Q: The target is a peptidase inhibitor family I36 protein from Actinomycetes, with this sequence: MTKKLHAALVTAAAAAALLAAPGASAQAVADGYDRCPADHYCLFSGLDGTGDIVALQDDTPNLAAVGMDDRAKSDWNRTGYWINLWSDADYTGCMAVTSPGGKGNFFSSFRDFFSSVEIDEPNGMSC

The starting antibody Fv, numbered sequentially along each chain, is: VH: EVQLQQSGPELEKPGASVKISCKASGYFFTGFQINWVKQSNGKSLEWIGNILPVLDVTSYNQKFKGRATLTVDKSSSTAYMQLKSLTSEDSAVYYCARAEMHQLFFDYWGQGTTLTVSS VL: DIQMTQSPASLSASVGETVTITCRASKNIKNYLAWYQQKQGKSPQLLVYNADNLAEGVPSRFSGSGSGTQFSLKINSLQPEDFGSYYCQHYYDDLYTFGGGTKLEIK

A model of the two together, with the target as the first chain:
Amino acid sequence: MTKKLHAALVTAAAAAALLAAPGASAQAVADGYDRCPADHYCLFSGLDGTGDIVALQDDTPNLAAVGMDDRAKSDWNRTGYWINLWSDADYTGCMAVTSPGGKGNFFSSFRDFFSSVEIDEPNGMSC
Amino acid sequence: EVQLQQSGPELEKPGASVKISCKASGYFFTGFQINWVKQSNGKSLEWIGNILPVLDVTSYNQKFKGRATLTVDKSSSTAYMQLKSLTSEDSAVYYCARAEMHQLFFDYWGQGTTLTVSS
Amino acid sequence: DIQMTQSPASLSASVGETVTITCRASKNIKNYLAWYQQKQGKSPQLLVYNADNLAEGVPSRFSGSGSGTQFSLKINSLQPEDFGSYYCQHYYDDLYTFGGGTKLEIK
């Protein structure tokens, strides 16, 4: 079966934070990771799921097209699939992987490092 | 199934060096990090350092910097830890352990390698 | 360096009892804390990650809790196979530190 899911860009820009509802004061408003929709792979420009968000459902050969190139510091894989993260666009360069369901901060050497994302099983090639 | 198979027990003299291996199987080796941990007296656990095989990048606990050297052989999915200038305080069990690059807890451990340093 | 203080150092309890082991961090580590079990003569095994998530295959009688600087591992209805040593570990930064361990002995 194909691994393809529809790509959806979700940007939680600072402007959205300026319009926060008055009634959210006591509730931990989606403080980071909770902004990631179900069945999406989300990249965050901040640690702990903070900053800008990109929510992906399909192969993304160029993270620059969605504003996340060399900016991701944390992620949440809410898909049921492995995710290959590549240092360069078009699934090239060095590859790291994230397991289904995995959530957290990239180890420091992998922060601000990735340029493309592929929904595929790990294939054994890396730099 | 994920496995980390370590080399067998080592017996060394003070001042010598040792190299312990950790062969990984059952997963995409270069997509994960390998960590090394020392267990002294069957109790205390100390992190020695890690290596990111995909980037060939290492980080070390300051206590072991200069004496420990972490390397990998990607073609054989094997990580190595070399420890130089051995003393009796290096007598311990040494473990390798796996972590993802964004889930940094150690999800799988090798069986351990006992090092005995005696004159 | 973040210090991890684990208590008690040893603990004796009977089968069927509930025990709690605590771990205190010298700095706020959010929820970046794991618990490991080490049975006699074996390597450590992951029990809990991110403070309160059970690793796959871990019995539901184990639970983790806490955030920030104080954390607990609770074992309900203690079983004979639960004896051994327990360690907490943080992974808040790139320098990992373990607690001193708790030896759990079954009476």

A: All structures and binding effects here are predictions from modelled interfaces, not measurements.

Q: The first candidate is light D94L, in CDR-L3. The aspartate lies against target F107 and hydrogen-bonds to S108. What happens with leucine?

A: Computed binding goes down sharply. The complex cannot be placed with confidence, so the new contacts are unknown. Leucine cannot make the side-chain bond to S108, which may be the reason. The starting design remains the current lead.

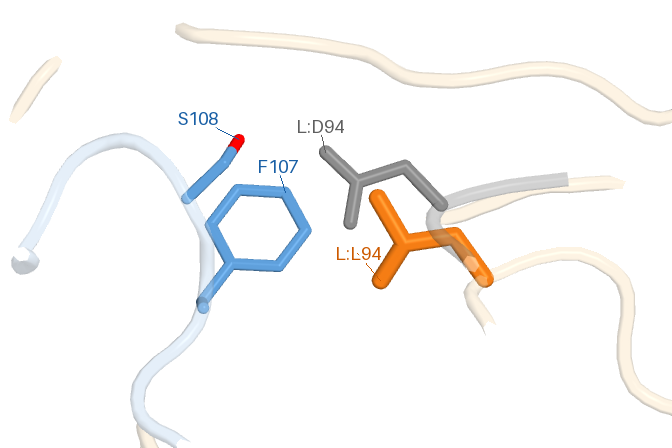
Light D94L beside target F107 and S108, with the old side chain gray, the new one orange and target residues blue. Each close-up shows one of several predicted models, with close polar atoms joined by dashes; the description keeps to bonds found in a majority of the models.

Q: Heavy L55, in CDR-H2, rests on target C94, F110 and F113. What does L55M do?

A: The modelled interaction is about as strong as before, and leucine stays. Methionine keeps F110 and F113 but loses C94, while heavy H102 picks up target K103. A flexible hydrophobic chain seems to cover this patch about equally well.

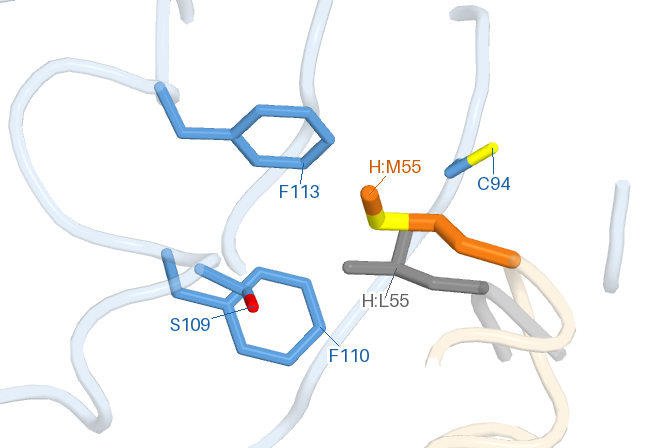
Heavy L55M with target C94, F110 and F113.

Q: In the same loop, heavy L52 touches target F107 and F110. How does L52F fare?

A: It is predicted to bind more tightly and becomes the current lead. Phenylalanine has the same partners, but its broad ring probably fits their aromatic faces better. Elsewhere, heavy L55 gains target C127 and heavy F28 loses V97.

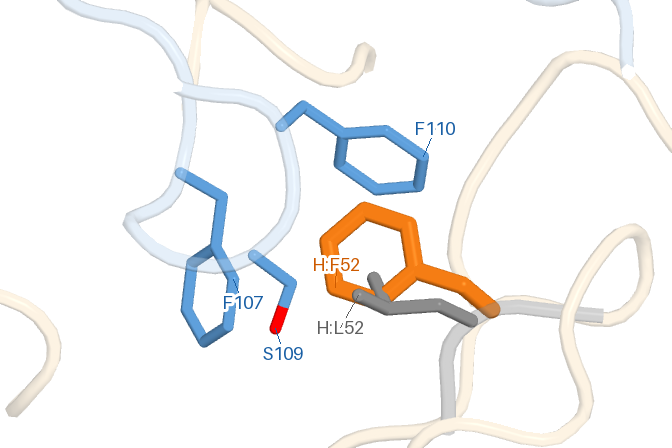
Heavy L52F with target F107 and F110.

Q: Heavy H102, in CDR-H3, hydrogen-bonds to target D75 and contacts T98, G102 and F106. What about H102N?

A: The modelled interface improves, so this replacement joins L52F in the current lead. Asparagine keeps the D75 bond and the contacts with T98 and F106, though not G102. Its compact amide may fit more comfortably than the ring. Other shifts could contribute: light D94 gains a salt bridge to target R111, while heavy K74 loses its backbone bond to C127.

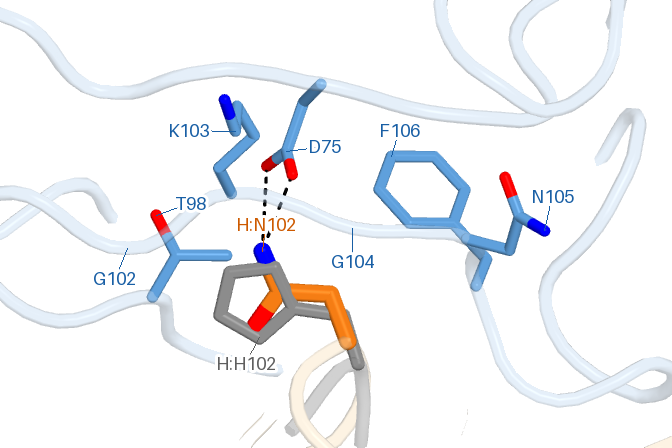
Heavy H102N with target D75, T98, G102 and F106.

Q: Heavy E100, also in CDR-H3, hydrogen-bonds to target S99, including its backbone. What comes of E100Y?

A: The modelled interaction gets weaker, and glutamate is retained. Tyrosine leans on target W82 and S99 without forming those bonds. The added aromatic contact apparently does not make up for losing a carboxylate that accepts them well.

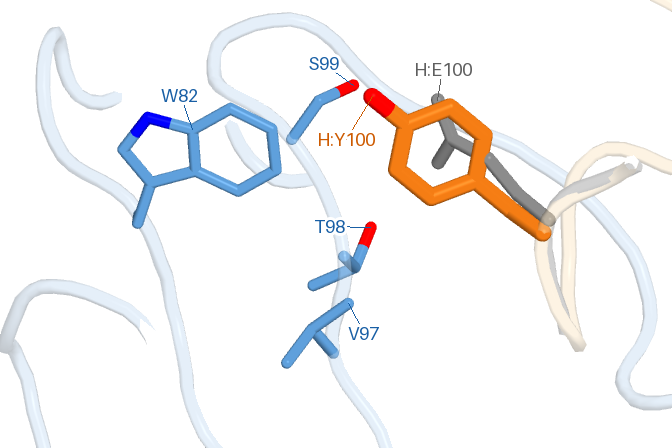
Heavy E100Y with target W82 and S99.

Q: Back at heavy L55, which touches target C94, F110 and F113, how does L55I compare?

A: Computed binding is essentially unchanged, so the current lead stands. Isoleucine holds C94 and F110 but lets go of F113, and heavy N102 now hydrogen-bonds to target T98. Together with methionine, this suggests some freedom in the shape of the hydrophobic side chain here.

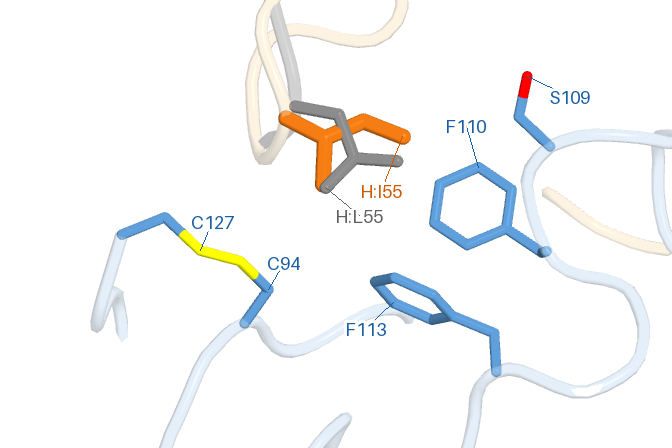
Heavy L55I with target C94, F110 and F113.

Q: Light D52, in CDR-L2, has no consistent contact with the target. What does D52E change?

A: The candidate is predicted to bind about as tightly as the current lead and is not adopted. Glutamate finds no steady partner either. Keeping the same charge at a position without lasting contacts presumably gives the target little to respond to.

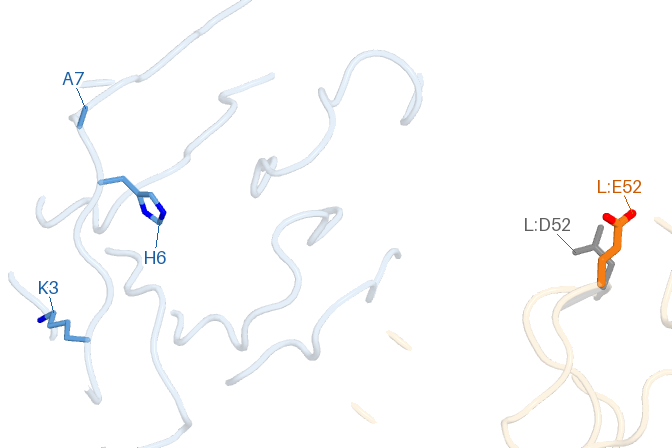
Light D52E with target K3, H6 and A7.

Q: Heavy N102 hydrogen-bonds to target D75 and sits against T98 and F106. What is the result of N102L?

A: The modelled interface deteriorates severely, and asparagine stays. Leucine touches target L85, T98 and F106, but the D75 bond is gone. Histidine and asparagine can both donate a hydrogen bond to that carboxylate, whereas leucine probably crowds it without satisfying it.

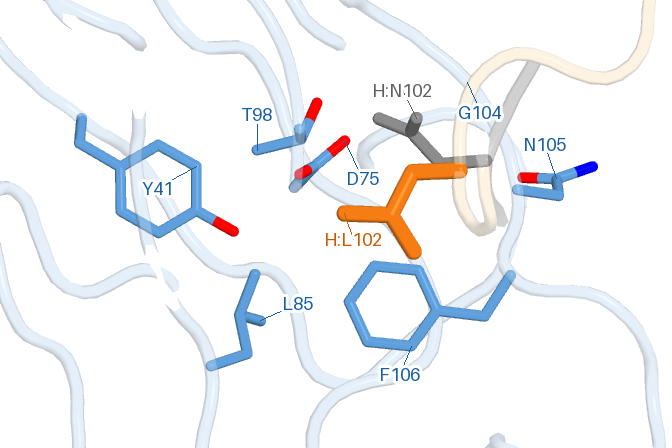
Heavy N102L with target D75, L85, T98 and F106.

Q: Heavy F28, in CDR-H1, spreads over target M95, P122, N123 and G124. How does F28T do?

A: Computed binding goes down, so phenylalanine remains. Threonine hydrogen-bonds to the N123 backbone and still touches G124, and heavy G31 gains a backbone bond to target V97. However, M95 and P122 are lost, and covering those nonpolar side chains seems to be worth more than the new bonds.

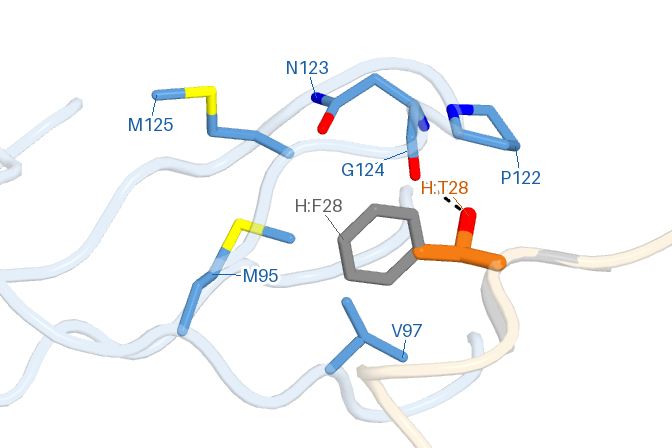
Heavy F28T with target M95, P122, N123 and G124.

Q: Heavy M101, in CDR-H3, nestles among target L85, A96, F106, F110 and F114, with a backbone hydrogen bond to F107. What about M101F?

A: The modelled interaction gets stronger, and the current lead now carries L52F, H102N and M101F. Phenylalanine preserves all those contacts and adds target V97. A larger, rigid ring likely fills this aromatic-lined pocket more completely. Heavy E100 and N102 also gain hydrogen bonds to target T98, and heavy K74 regains its bond to C127.

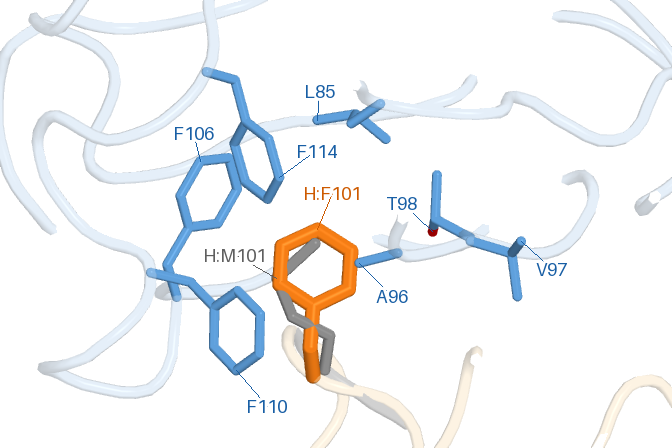
Heavy M101F with target L85, A96, V97, F106, F110 and F114.

Q: Heavy F52 lies against target F107 and F110. What happens with F52R?

A: This candidate is predicted to bind far more weakly and is set aside. Arginine hydrogen-bonds to target S109 and touches F110 and C127, but leaves F107. Heavy V54 and L55 both lose F110, and L55 loses F113 too. A long, charged side chain appears to unsettle the whole hydrophobic cluster.

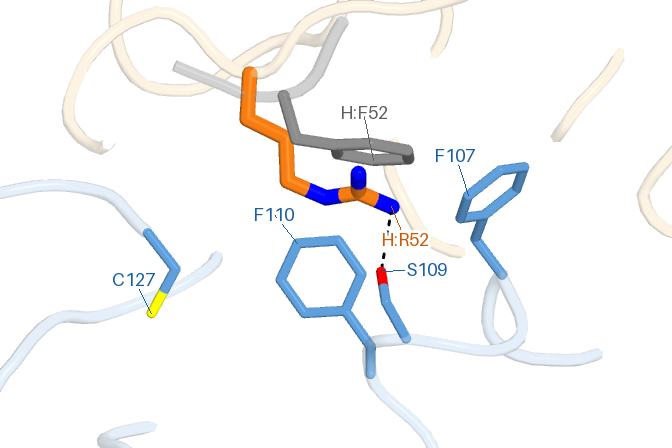
Heavy F52R with target F107, S109, F110 and C127.

Q: With heavy F101 in place, heavy N102 hydrogen-bonds to target D75 and T98 and touches F106. How does N102L behave in this setting?

A: Computed binding again goes down steeply, leaving the current lead as it is. Leucine contacts target D75, L85, T98 and F106 without bonding to any, while heavy F101 loses L85 and V97. Seeing the drop with either neighbour supports a need for a polar partner at D75.

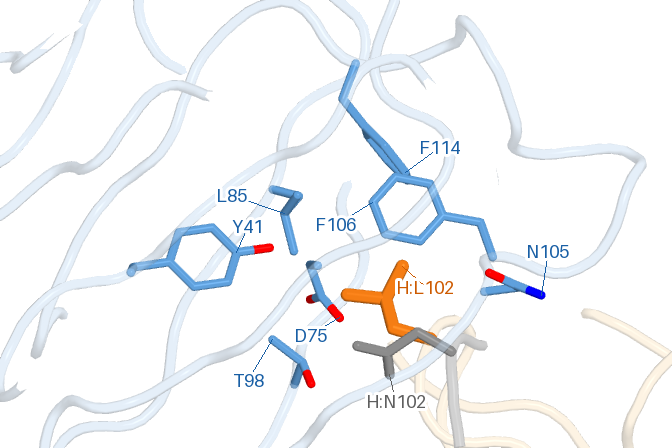
Heavy N102L with target D75, L85, T98 and F106.

Q: Returning to heavy F52 and its contacts with target F107 and F110, what does F52Y do?

A: The modelled interface deteriorates, so the replacement is not kept. Tyrosine retains F110 but loses F107, and heavy E100 loses its bond to target T98. The added hydroxyl may be hard to accommodate in this nonpolar spot, shifting the ring.

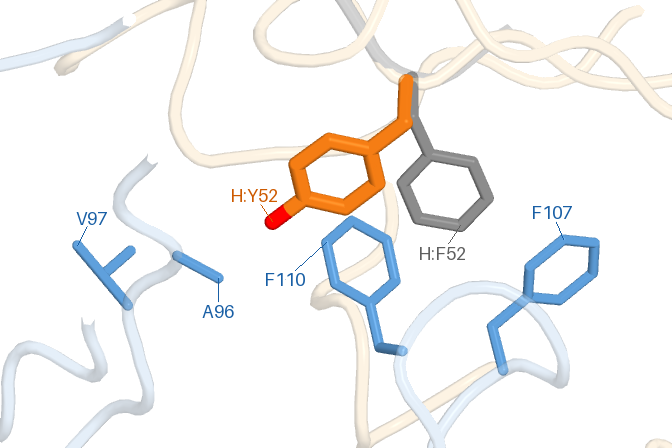
Heavy F52Y with target F107 and F110.

Q: And heavy F52A, which removes the ring that touches target F107 and F110?

A: It is predicted to bind more weakly than the current lead, which keeps its phenylalanine. Alanine reaches only F110. Heavy Q33 picks up both target rings, but light K30 loses its salt bridge to target D48. Arginine, tyrosine and alanine all give up F107 at this position, so bridging the two rings probably matters.

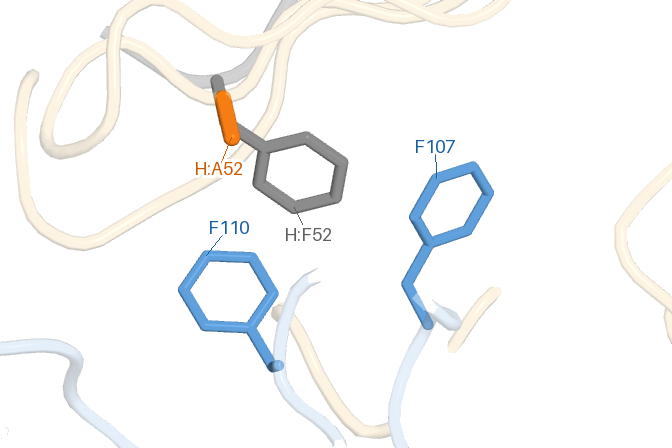
Heavy F52A with target F107 and F110.

Q: In the current lead, heavy F28 covers target M95, P122 and N123. What follows from F28D?

A: The modelled interaction gets weaker, and the candidate is dropped. Aspartate only grazes target M95 and V97, although heavy G31 again bonds to the V97 backbone. Like threonine, it is probably too small and polar to cover the surface around M95 and P122.

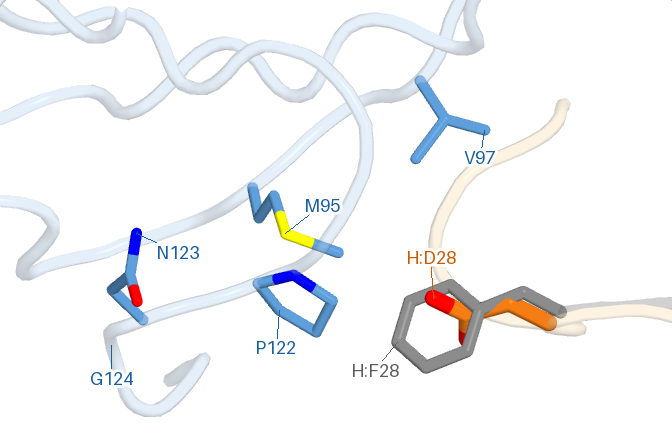
Heavy F28D with target M95, V97, P122 and N123.

Q: What about N102T, replacing the heavy asparagine that hydrogen-bonds to target D75 and T98 and touches F106?

A: Computed binding goes down, though less than with leucine, and asparagine stays. Threonine keeps both bonds and F106 and adds target N105, so its own contacts do not explain the drop. Heavy F101 loses target L85 and V97, and heavy L55 loses F110, hinting that the branched side chain disturbs the surrounding fit.

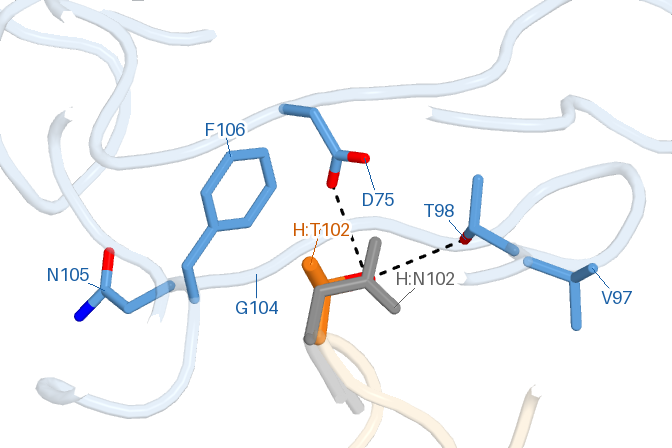
Heavy N102T with target D75, T98, N105 and F106.

Q: Which design is best overall?

A: The one with heavy L52F, M101F and H102N and an unchanged light chain. It is predicted to bind far more tightly than the start, with a confidently modelled interface. Its sequence is: VH: EVQLQQSGPELEKPGASVKISCKASGYFFTGFQINWVKQSNGKSLEWIGNIFPVLDVTSYNQKFKGRATLTVDKSSSTAYMQLKSLTSEDSAVYYCARAEFNQLFFDYWGQGTTLTVSS VL: DIQMTQSPASLSASVGETVTITCRASKNIKNYLAWYQQKQGKSPQLLVYNADNLAEGVPSRFSGSGSGTQFSLKINSLQPEDFGSYYCQHYYDDLYTFGGGTKLEIK

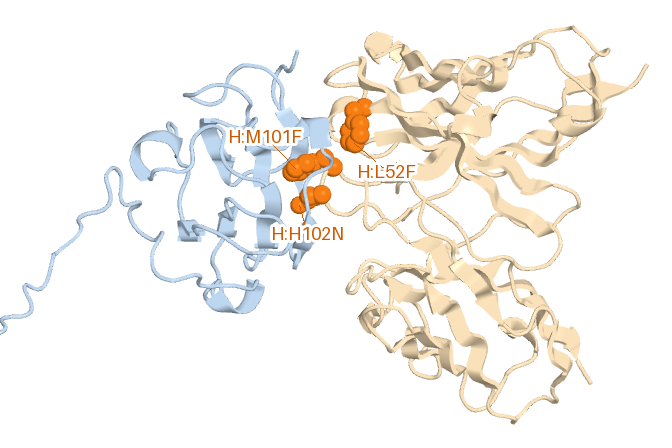
The final complex, with the target pale blue, the binder pale orange and the side chains that differ from the start as orange spheres.

Q: What does this target want from a binder?

A: The predictions favor hydrophobic packing with well-placed polar partners beside it. Phenylalanine does best at heavy 101, in the pocket lined by target L85, F106, F110 and F114; at heavy 52, bridging F107 and F110; and at heavy 28, covering M95 and P122. Heavy 55 accepts leucine, methionine or isoleucine about equally.

Among the polar positions, they favor asparagine at heavy 102 for target D75 and T98, glutamate at heavy 100 for S99, and, less certainly, aspartate at light 94 for S108. They argue against trading these hydrogen bonds for nonpolar contact, shrinking heavy 28 to a polar residue, or giving heavy 52 a charge, a hydroxyl or a tiny side chain. New hydrogen bonds do not appear to repay the loss of good hydrophobic packing.